A protein surface that mixes bulky aromatic rings with polar and charged groups, spread over helices and loops, poses an awkward problem: a binder has to cover the greasy parts without stranding the polar ones away from water. The site in this case lay on a putative mitomycin resistance protein from bacteria, and the binder was a nanobody (VHH).

Target sequence: MNPSKVTRSQVRKLTDLPNIGKAVARDLNLIGISMPEQIAGRCPLEMYRDLCEMTDIIQDPCVIDVFMSVTSFMSGNDAQPWWHFTAERKRLLAGASRHRRARTEDA

Starting nanobody: QLQLVESGGGLVQAGGSLRLSCTASGSGDYMGWFRQGPGKEREFVASIDVSTGSTYYVDSVKGRFTISRDNAKNTLYLQMNSLKSEDTAVYYCAAMDYDDSGYPVHWGKGTRVTVSS

A model of the two together, with the target as the first chain:
């Protein structure tokens, strides 16, 4: 749904969530999510990895931004377009890369 | 079906300017520009809310780039000033319509911008 049209009290199904259309709702179903409540407390990066594994496809990184938008909304924040999350996602991925490099160097 | 055609890309020297255009057969709730640099993922550059005209920019282009839209011609523009080598990328026009998909439902084919130093 267009984030500007989301009404928190009206959210009942996945497509009522910000940035979630029919295609992304099907992706969420593939990773075991059928209801909005199941998104609360989930990790967007874990959801992305699960989707990539389930589909055997390296998904577009903007999928992470969409997942961040819905986990943020379910934690109580305002609905926002998914591209508002790209900067935060890049910071998270840079942190994950740095962590892996540190582990490799310890070997 | 929404069709997006970008134009205006080319080779330009650092510090120069370029104006990108995107002709569209319709619009979404938002229209925007994204770019993909060599060896990089596609990244957001700028967006415009079609109904309000409100704009949003990634920090790296604020003050240098201006997004605008001609409603009568259904044409989206990106004015790029003070270009840097980091701005070298394929620039994509996008329309964001959320009725069927949570992603941009249409990407243009892109227009290449090369900034030489």
């Amino acid at each position: 749904m267009n984030p500007s049209k989301v009404t928190r009290s009206q959210v009942r199904k996945l497509t009522d969530l910000p940035n979630i259309g029919k295609a992304v709702a099907r992706d969420l179903n593939l990773i075991g999510i059928s209801m909005p409540e199941q998104i609360a407390g989930r990790c967007p990066l874990e959801m992305y990895r699960d989707l990539c594994e389930m589909t055997d496809i390296i998904q577009d990184p903007c999928v992470i931004d969409v997942f961040m938008s819905v986990t943020s909304f379910m934690s109580g924040n305002d609905a926002q377009p998914w591209w508002h999350f790209t900067a935060e996602r890049k910071r998270l991925l840079a942190g994950a890369s740095r962590h892996r490099r540190a582990r490799t160097e310890d070997a | 079906q929404l069709q997006l055609v970008e134009s205006g890309g080319g080779l330009v020297q650092a510090g120069g300017s370029l104006r990108l255009s995107c002709t569209a057969s319709g619009s979404g709730d938002y229209m925007g520009w994204f770019r993909q640099g060599p060896g990089k993922e596609r990244e957001f550059v700028a967006s415009i809310d079609v109904s309000t005209g409100s704009t949003y920019y990634v920090d790296s282009v604020k003050g240098r780039f201006t997004i605008s839209r001609d409603n009568a011609k259904n044409t989206l523009y990106l004015q790029m000033n003070s270009l840097k080598s980091e701005d070298t990328a394929v620039y994509y026009c996008a329309a964001m319509d959320y009725d069927d998909s949570g992603y941009p439902v249409h990407w243009g084919k892109g227009t290449r911008v090369t900034v030489s130093s």

All structures and outcomes were computed, not measured, so each verdict on binding is a prediction drawn from scoring a modelled interface. Residues are numbered sequentially along each chain, with no antibody scheme. Every edit was made on the best design so far, called the reference.

Round 1 tried S51D, which ranked about level with the starting design and was not kept. Neither the serine nor the aspartate, in the binder's CDR2 region, made lasting contact with the target, so the added charge probably had little to act on.

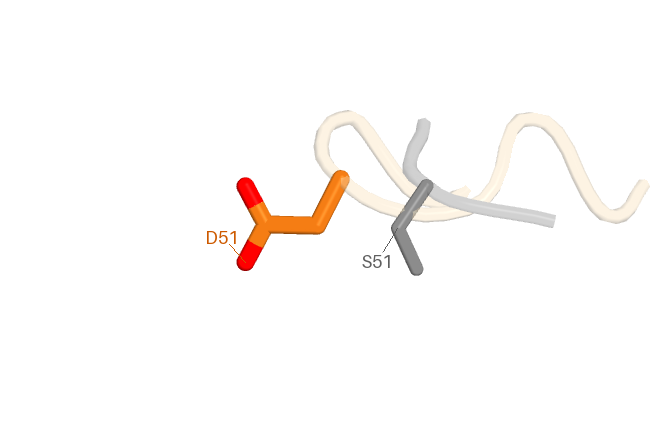
S51D is shown with the old side chain gray and the new one orange; target residues, blue in these close-ups, are too distant to be drawn here. These views use one predicted model apiece and draw its polar contacts as dashes; a bond that most other predictions lack is treated as absent in the text.

In round 2, M96V ranked better and became the reference. At the base of the binder's CDR3, both methionine and valine rested against target W83, although binder Y98 lost its own contact with that ring. A short, branched side chain may have supplied the same hydrophobic contact with less flexibility to give up, but the contacts alone did not explain the gain.

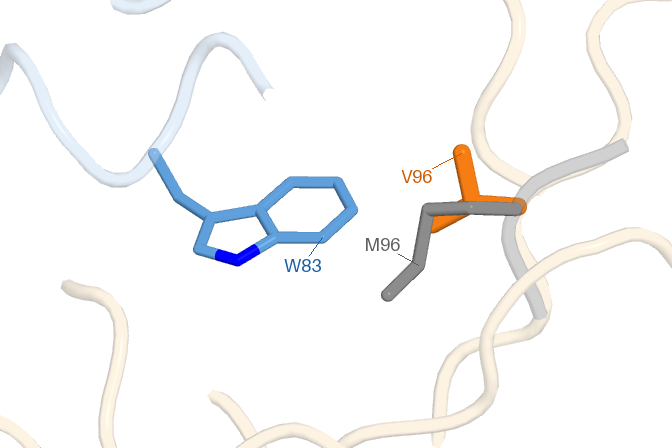
M96V is shown beside target W83.

Y56N, in round 3, was inferior by the score. The binder's tyrosine, just past CDR2, had lain against target W83 and H84, whereas asparagine held on to nothing. The small amide was presumably too short to replace a broad ring against those aromatic side chains.

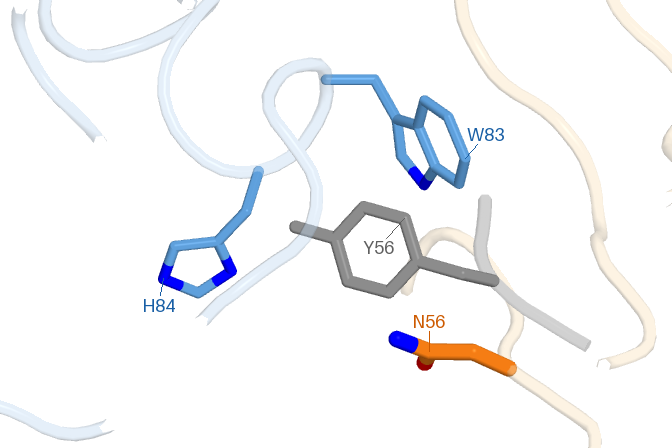
Y56N is shown with target W83 and H84.

Round 4 made Y98S in CDR3, and the design ranked worse. The tyrosine had touched target M1, N2, P3 and N19 and formed a hydrogen bond to N19. Serine still touched N19 and made backbone-to-backbone hydrogen bonds with target M1 and G21, while binder V105 came away from target W82. The new bonds apparently could not make up for the ring and its bond to N19.

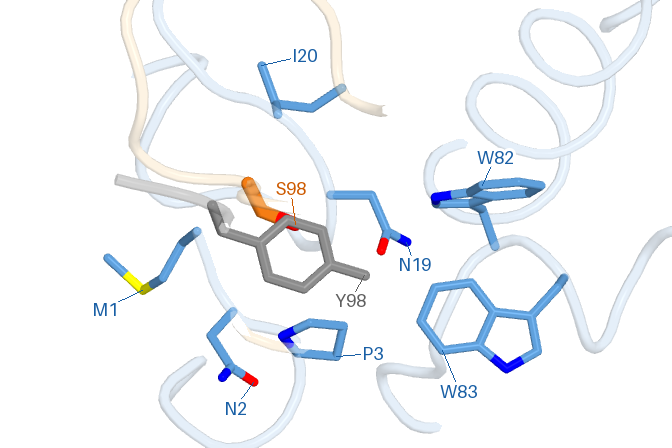
Y98S is shown among target residues including M1, N2, P3 and N19.

Y98D, in round 5, also ranked worse than the reference. Aspartate stayed against target M1 and N2 and formed a salt bridge with target K5, but let go of P3 and N19. An ion pair near the surface competes with water, which may be why it was a poor trade.

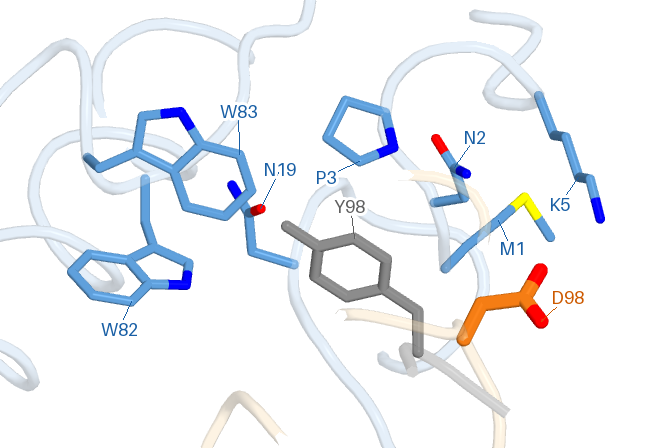
Y98D is shown with target residues including M1, N2, P3, K5 and N19.

Round 6 introduced S47D, which was superior by the score and was carried forward with M96V. The serine, on the binder's framework face just before CDR2, had touched target W83 and hydrogen-bonded to it. Aspartate bonded to both W83 and H84, a plausible advantage because a carboxylate can accept hydrogen bonds from the NH groups of both rings.

The pose also shifted, so the benefit may have been distributed. Binder E41 switched its salt bridge from target R89 to K90, binder F44 reached target H84, and binder Y98 regained target W83. Meanwhile binder D29 left target N2, and binder F34 left target W82.

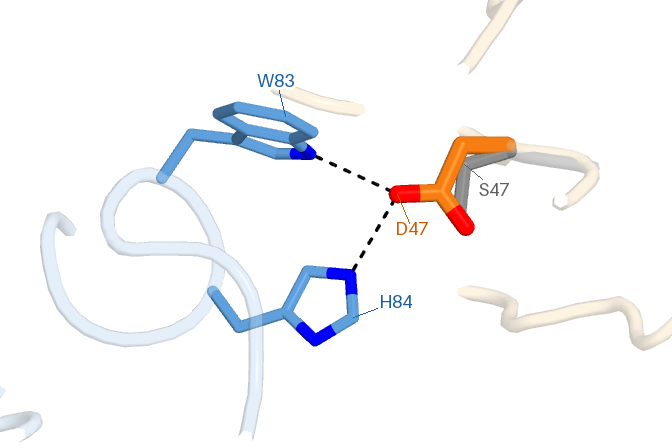
S47D is shown with target W83 and H84, the old binder laid onto the new pose.

With Y103E in round 7, the design ranked worse. In the current reference this CDR3 tyrosine leaned on target N19, and glutamate found no stable partner. The edit seems to have exchanged a useful ring for an unpaired charge.

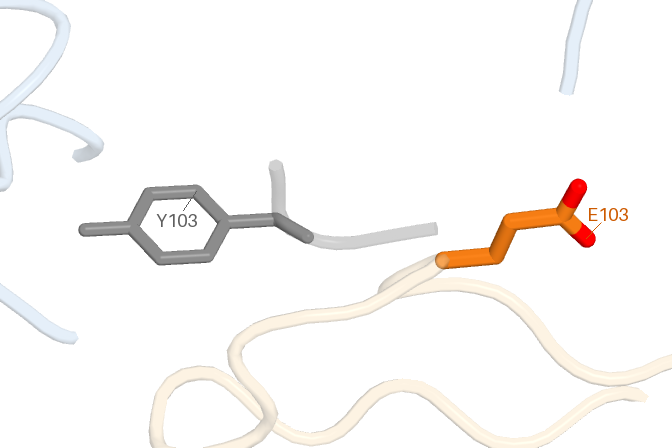
Y103E is shown with the old binder overlaid on the new pose and no target residue near enough to draw.

Round 8 tested Y98N, which was far inferior by the score. The tyrosine had spanned target M1, N2, P3, N19 and W83, with its hydrogen bond to N19, but asparagine only grazed target N2 and K5. The binder moved, and its D29 picked up packing and a hydrogen bond with N2 and a salt bridge with K5. Those gains evidently fell well short of replacing the ring.

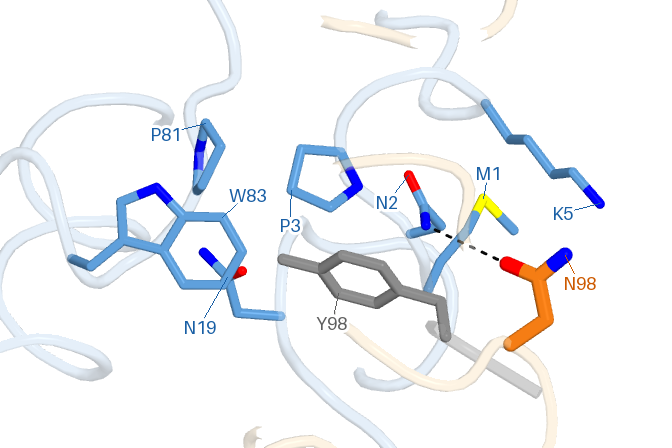
Y98N is shown with target residues including N2, K5, N19 and W83.

Y103L ranked worse in round 9. Leucine settled against target V63 in place of the tyrosine's contact with target N19, and binder Y30 gained a contact with target P3. Leucine beside valine is a reasonable pairing, so the result suggested that hydrophobicity alone was not enough at this position.

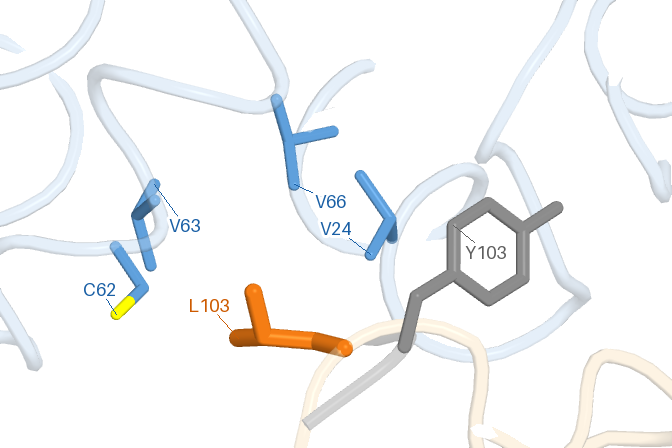
Y103L is shown with target V24, C62, V63 and V66, the old binder laid onto the new pose.

In round 10, Y98R ranked far worse. The model could not place this variant reliably, leaving no new contacts to interpret. A long, flexible cation may simply have been a bad match for the spot where a flat ring had linked the target's N-terminus, N19 and W83.

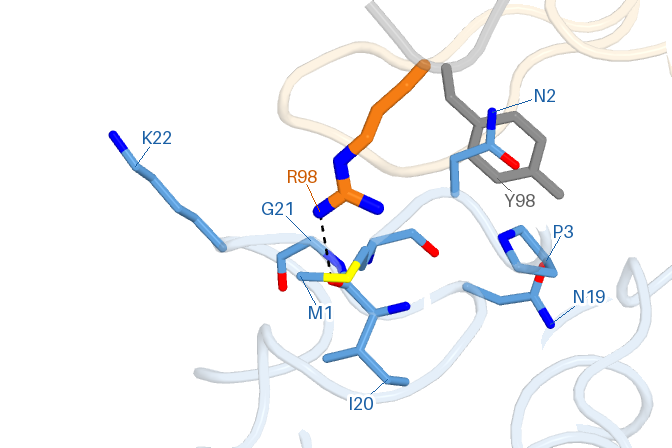
Y98R is shown with target M1 to P3 and N19 to K22.

Round 11 brought V105W, near the end of CDR3, and the result was far inferior by the score. Valine had touched target W82, and tryptophan reached both W82 and W83 in a shifted pose. Binder D47 now pressed on W83 too, while binder Y103 left target N19 to contact target V24 and hydrogen-bond to target D27. These added contacts did not explain the loss, though the bulky indole may have forced a poorer overall fit.

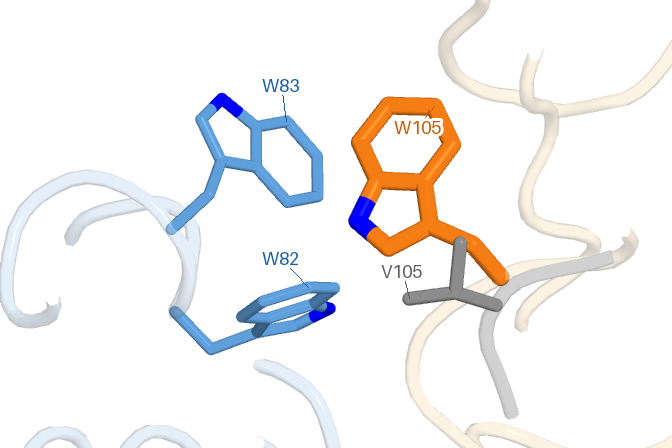
V105W is shown with target W82 and W83, the old binder superimposed on the new pose.

D47L, in round 12, ranked far worse. Leucine lay against target W83 but could not make the aspartate's hydrogen bonds to W83 and H84. As the pose changed, binder F34 slid from target W83 to W82 and binder Y30 lost target P81. Binder E41 returned its salt bridge from target K90 to R89, and binder E43 paired with K90 instead. Taken together, serine, aspartate and leucine suggested that hydrogen bonding mattered more here than nonpolar contact, despite the aromatic neighbours.

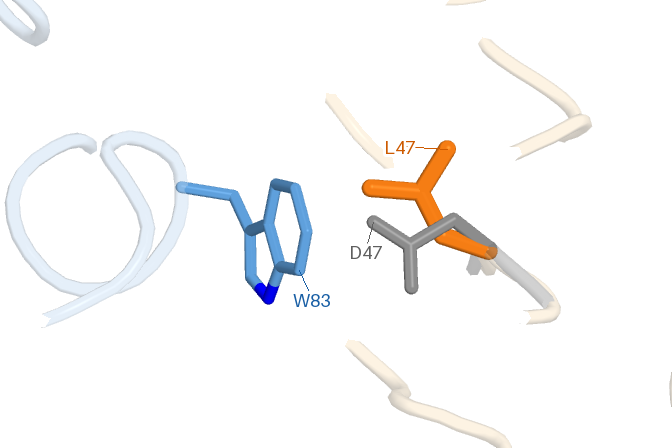
D47L is shown beside target W83, with the old binder laid onto the new pose.

Round 13 repeated Y98S, now on the M96V+S47D reference, and it ranked far worse. The tyrosine's contacts with the target's N-terminus, N19 and W83 gave way to no dependable pose at all. The drop was steeper than in round 4, perhaps because the arrangement adopted with binder D47 relied more heavily on this ring.

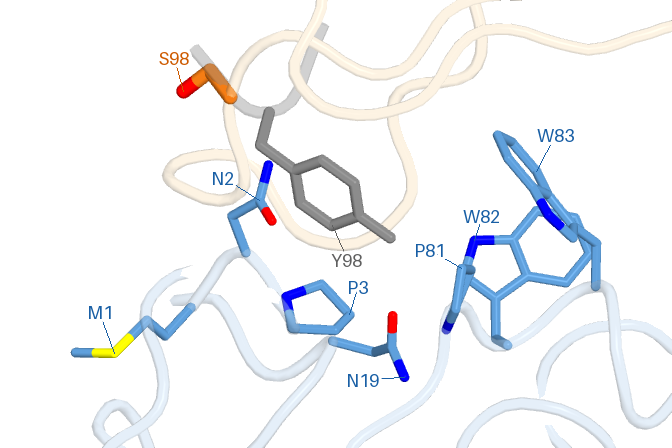
Y98S is shown with target M1 to P3, N19 and P81 to W83.

In round 14, P104I was superior by the score and joined the reference. Neither proline nor isoleucine at this CDR3 position was in steady contact with the target, so the effect was probably indirect. Binder Y30 gained hydrogen bonds to target N2 and the backbone of target S4, and binder D100 gained a backbone-to-backbone bond with target K22. Binder Y103 and V105 lost their contacts with target N19 and W82, respectively. Removing proline's restraint on the backbone may have let the loop sit more favorably.

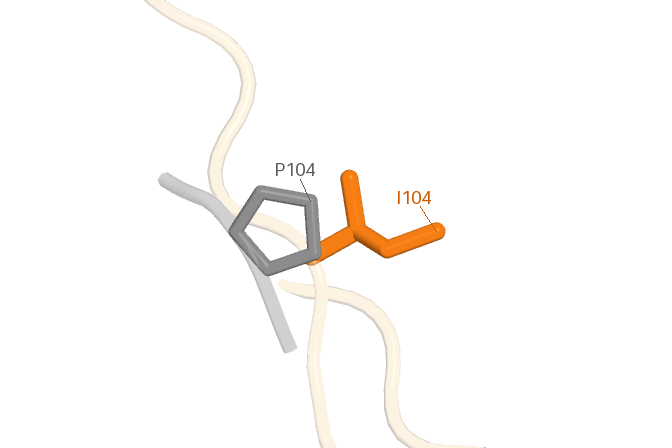
P104I is shown with no target residue close enough to be drawn.

Y30R, in round 15, was far inferior by the score. This CDR1 tyrosine had covered target P81 and W83 while bonding to target N2 and S4. Arginine kept P81 and a hydrogen bond to S4 but lost N2 and W83. Binder Y98 also lost its contact with target M1 and its bond to target N19, and binder R42 lost a backbone hydrogen bond to target K90. New links from binder D47 to target H84 and from binder Y103 to target W82 apparently did not compensate.

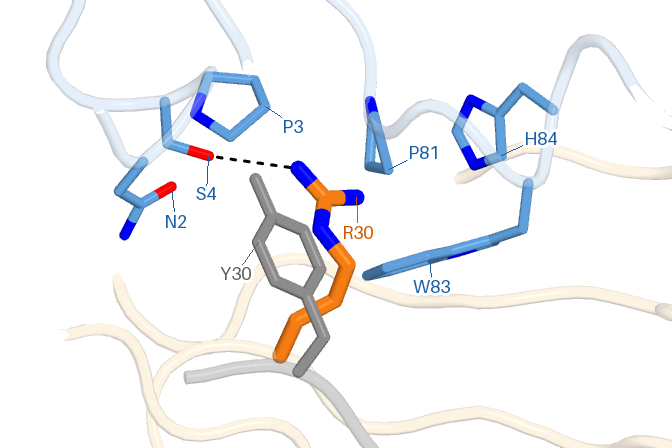
Y30R is shown with target N2, P3, S4, P81, W83 and H84.

Round 16 tried Y103M, which ranked far worse. By now the tyrosine sat against target V66 and W82, and methionine retained only W82. The backbone bond between binder R42 and target K90 disappeared, as did the packing of binder Y98 against target N19. Since glutamate, leucine and methionine all fell short, the shape of the aromatic side chain probably mattered even as its partners changed.

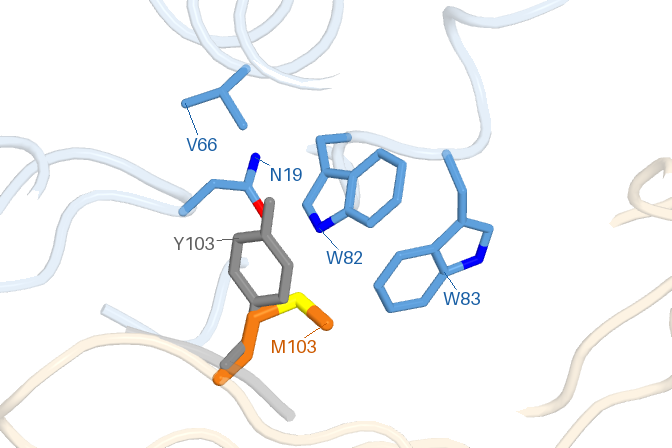
Y103M is shown with target N19, V66, W82 and W83.

The best design overall was M96V+S47D+P104I, which ranked far better than the start and had a confidently predicted interface.

Final sequence: QLQLVESGGGLVQAGGSLRLSCTASGSGDYMGWFRQGPGKEREFVADIDVSTGSTYYVDSVKGRFTISRDNAKNTLYLQMNSLKSEDTAVYYCAAVDYDDSGYIVHWGKGTRVTVSS

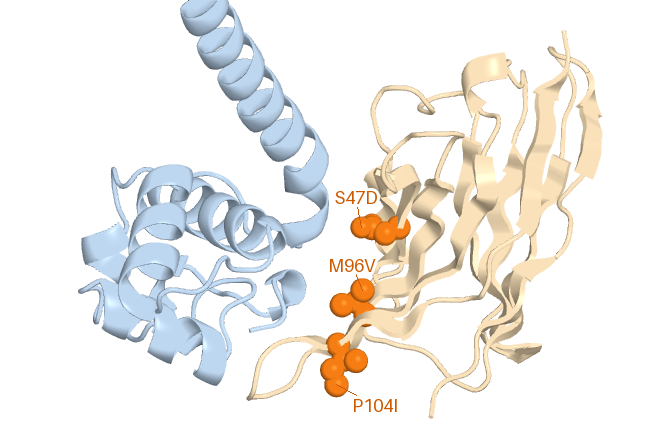
The whole final complex is shown with the target pale blue, the binder pale orange and the side chains changed by M96V+S47D+P104I as orange spheres.

For this target, the predictions favored a binder that surrounded target W83 and H84. Binder Y30, F34, F44, V96 and Y98 lay against W83, binder F44 and Y56 covered H84, and binder D47 hydrogen-bonded to both. Binder Y30 and Y98 also held the target's N-terminal segment, with Y98 bonding to target N19, while binder Y103 covered target V66 and W82. Around that core, the backbones of binder D100 and S101 paired with the target's K22 and A23 stretch, and binder E41 and R42 engaged target K90, although none of these outer positions was edited.

On the binder, the preferred side chains were tyrosines at 30, 56, 98 and 103, a small hydrogen-bond acceptor at 47, compact valines at 96 and 105, and isoleucine over proline at 104. Predicted binding suffered when those tyrosines were traded for the polar, charged or aliphatic residues tried, when position 47 was made hydrophobic, and when position 105 was enlarged to tryptophan, even where the edit created new contacts.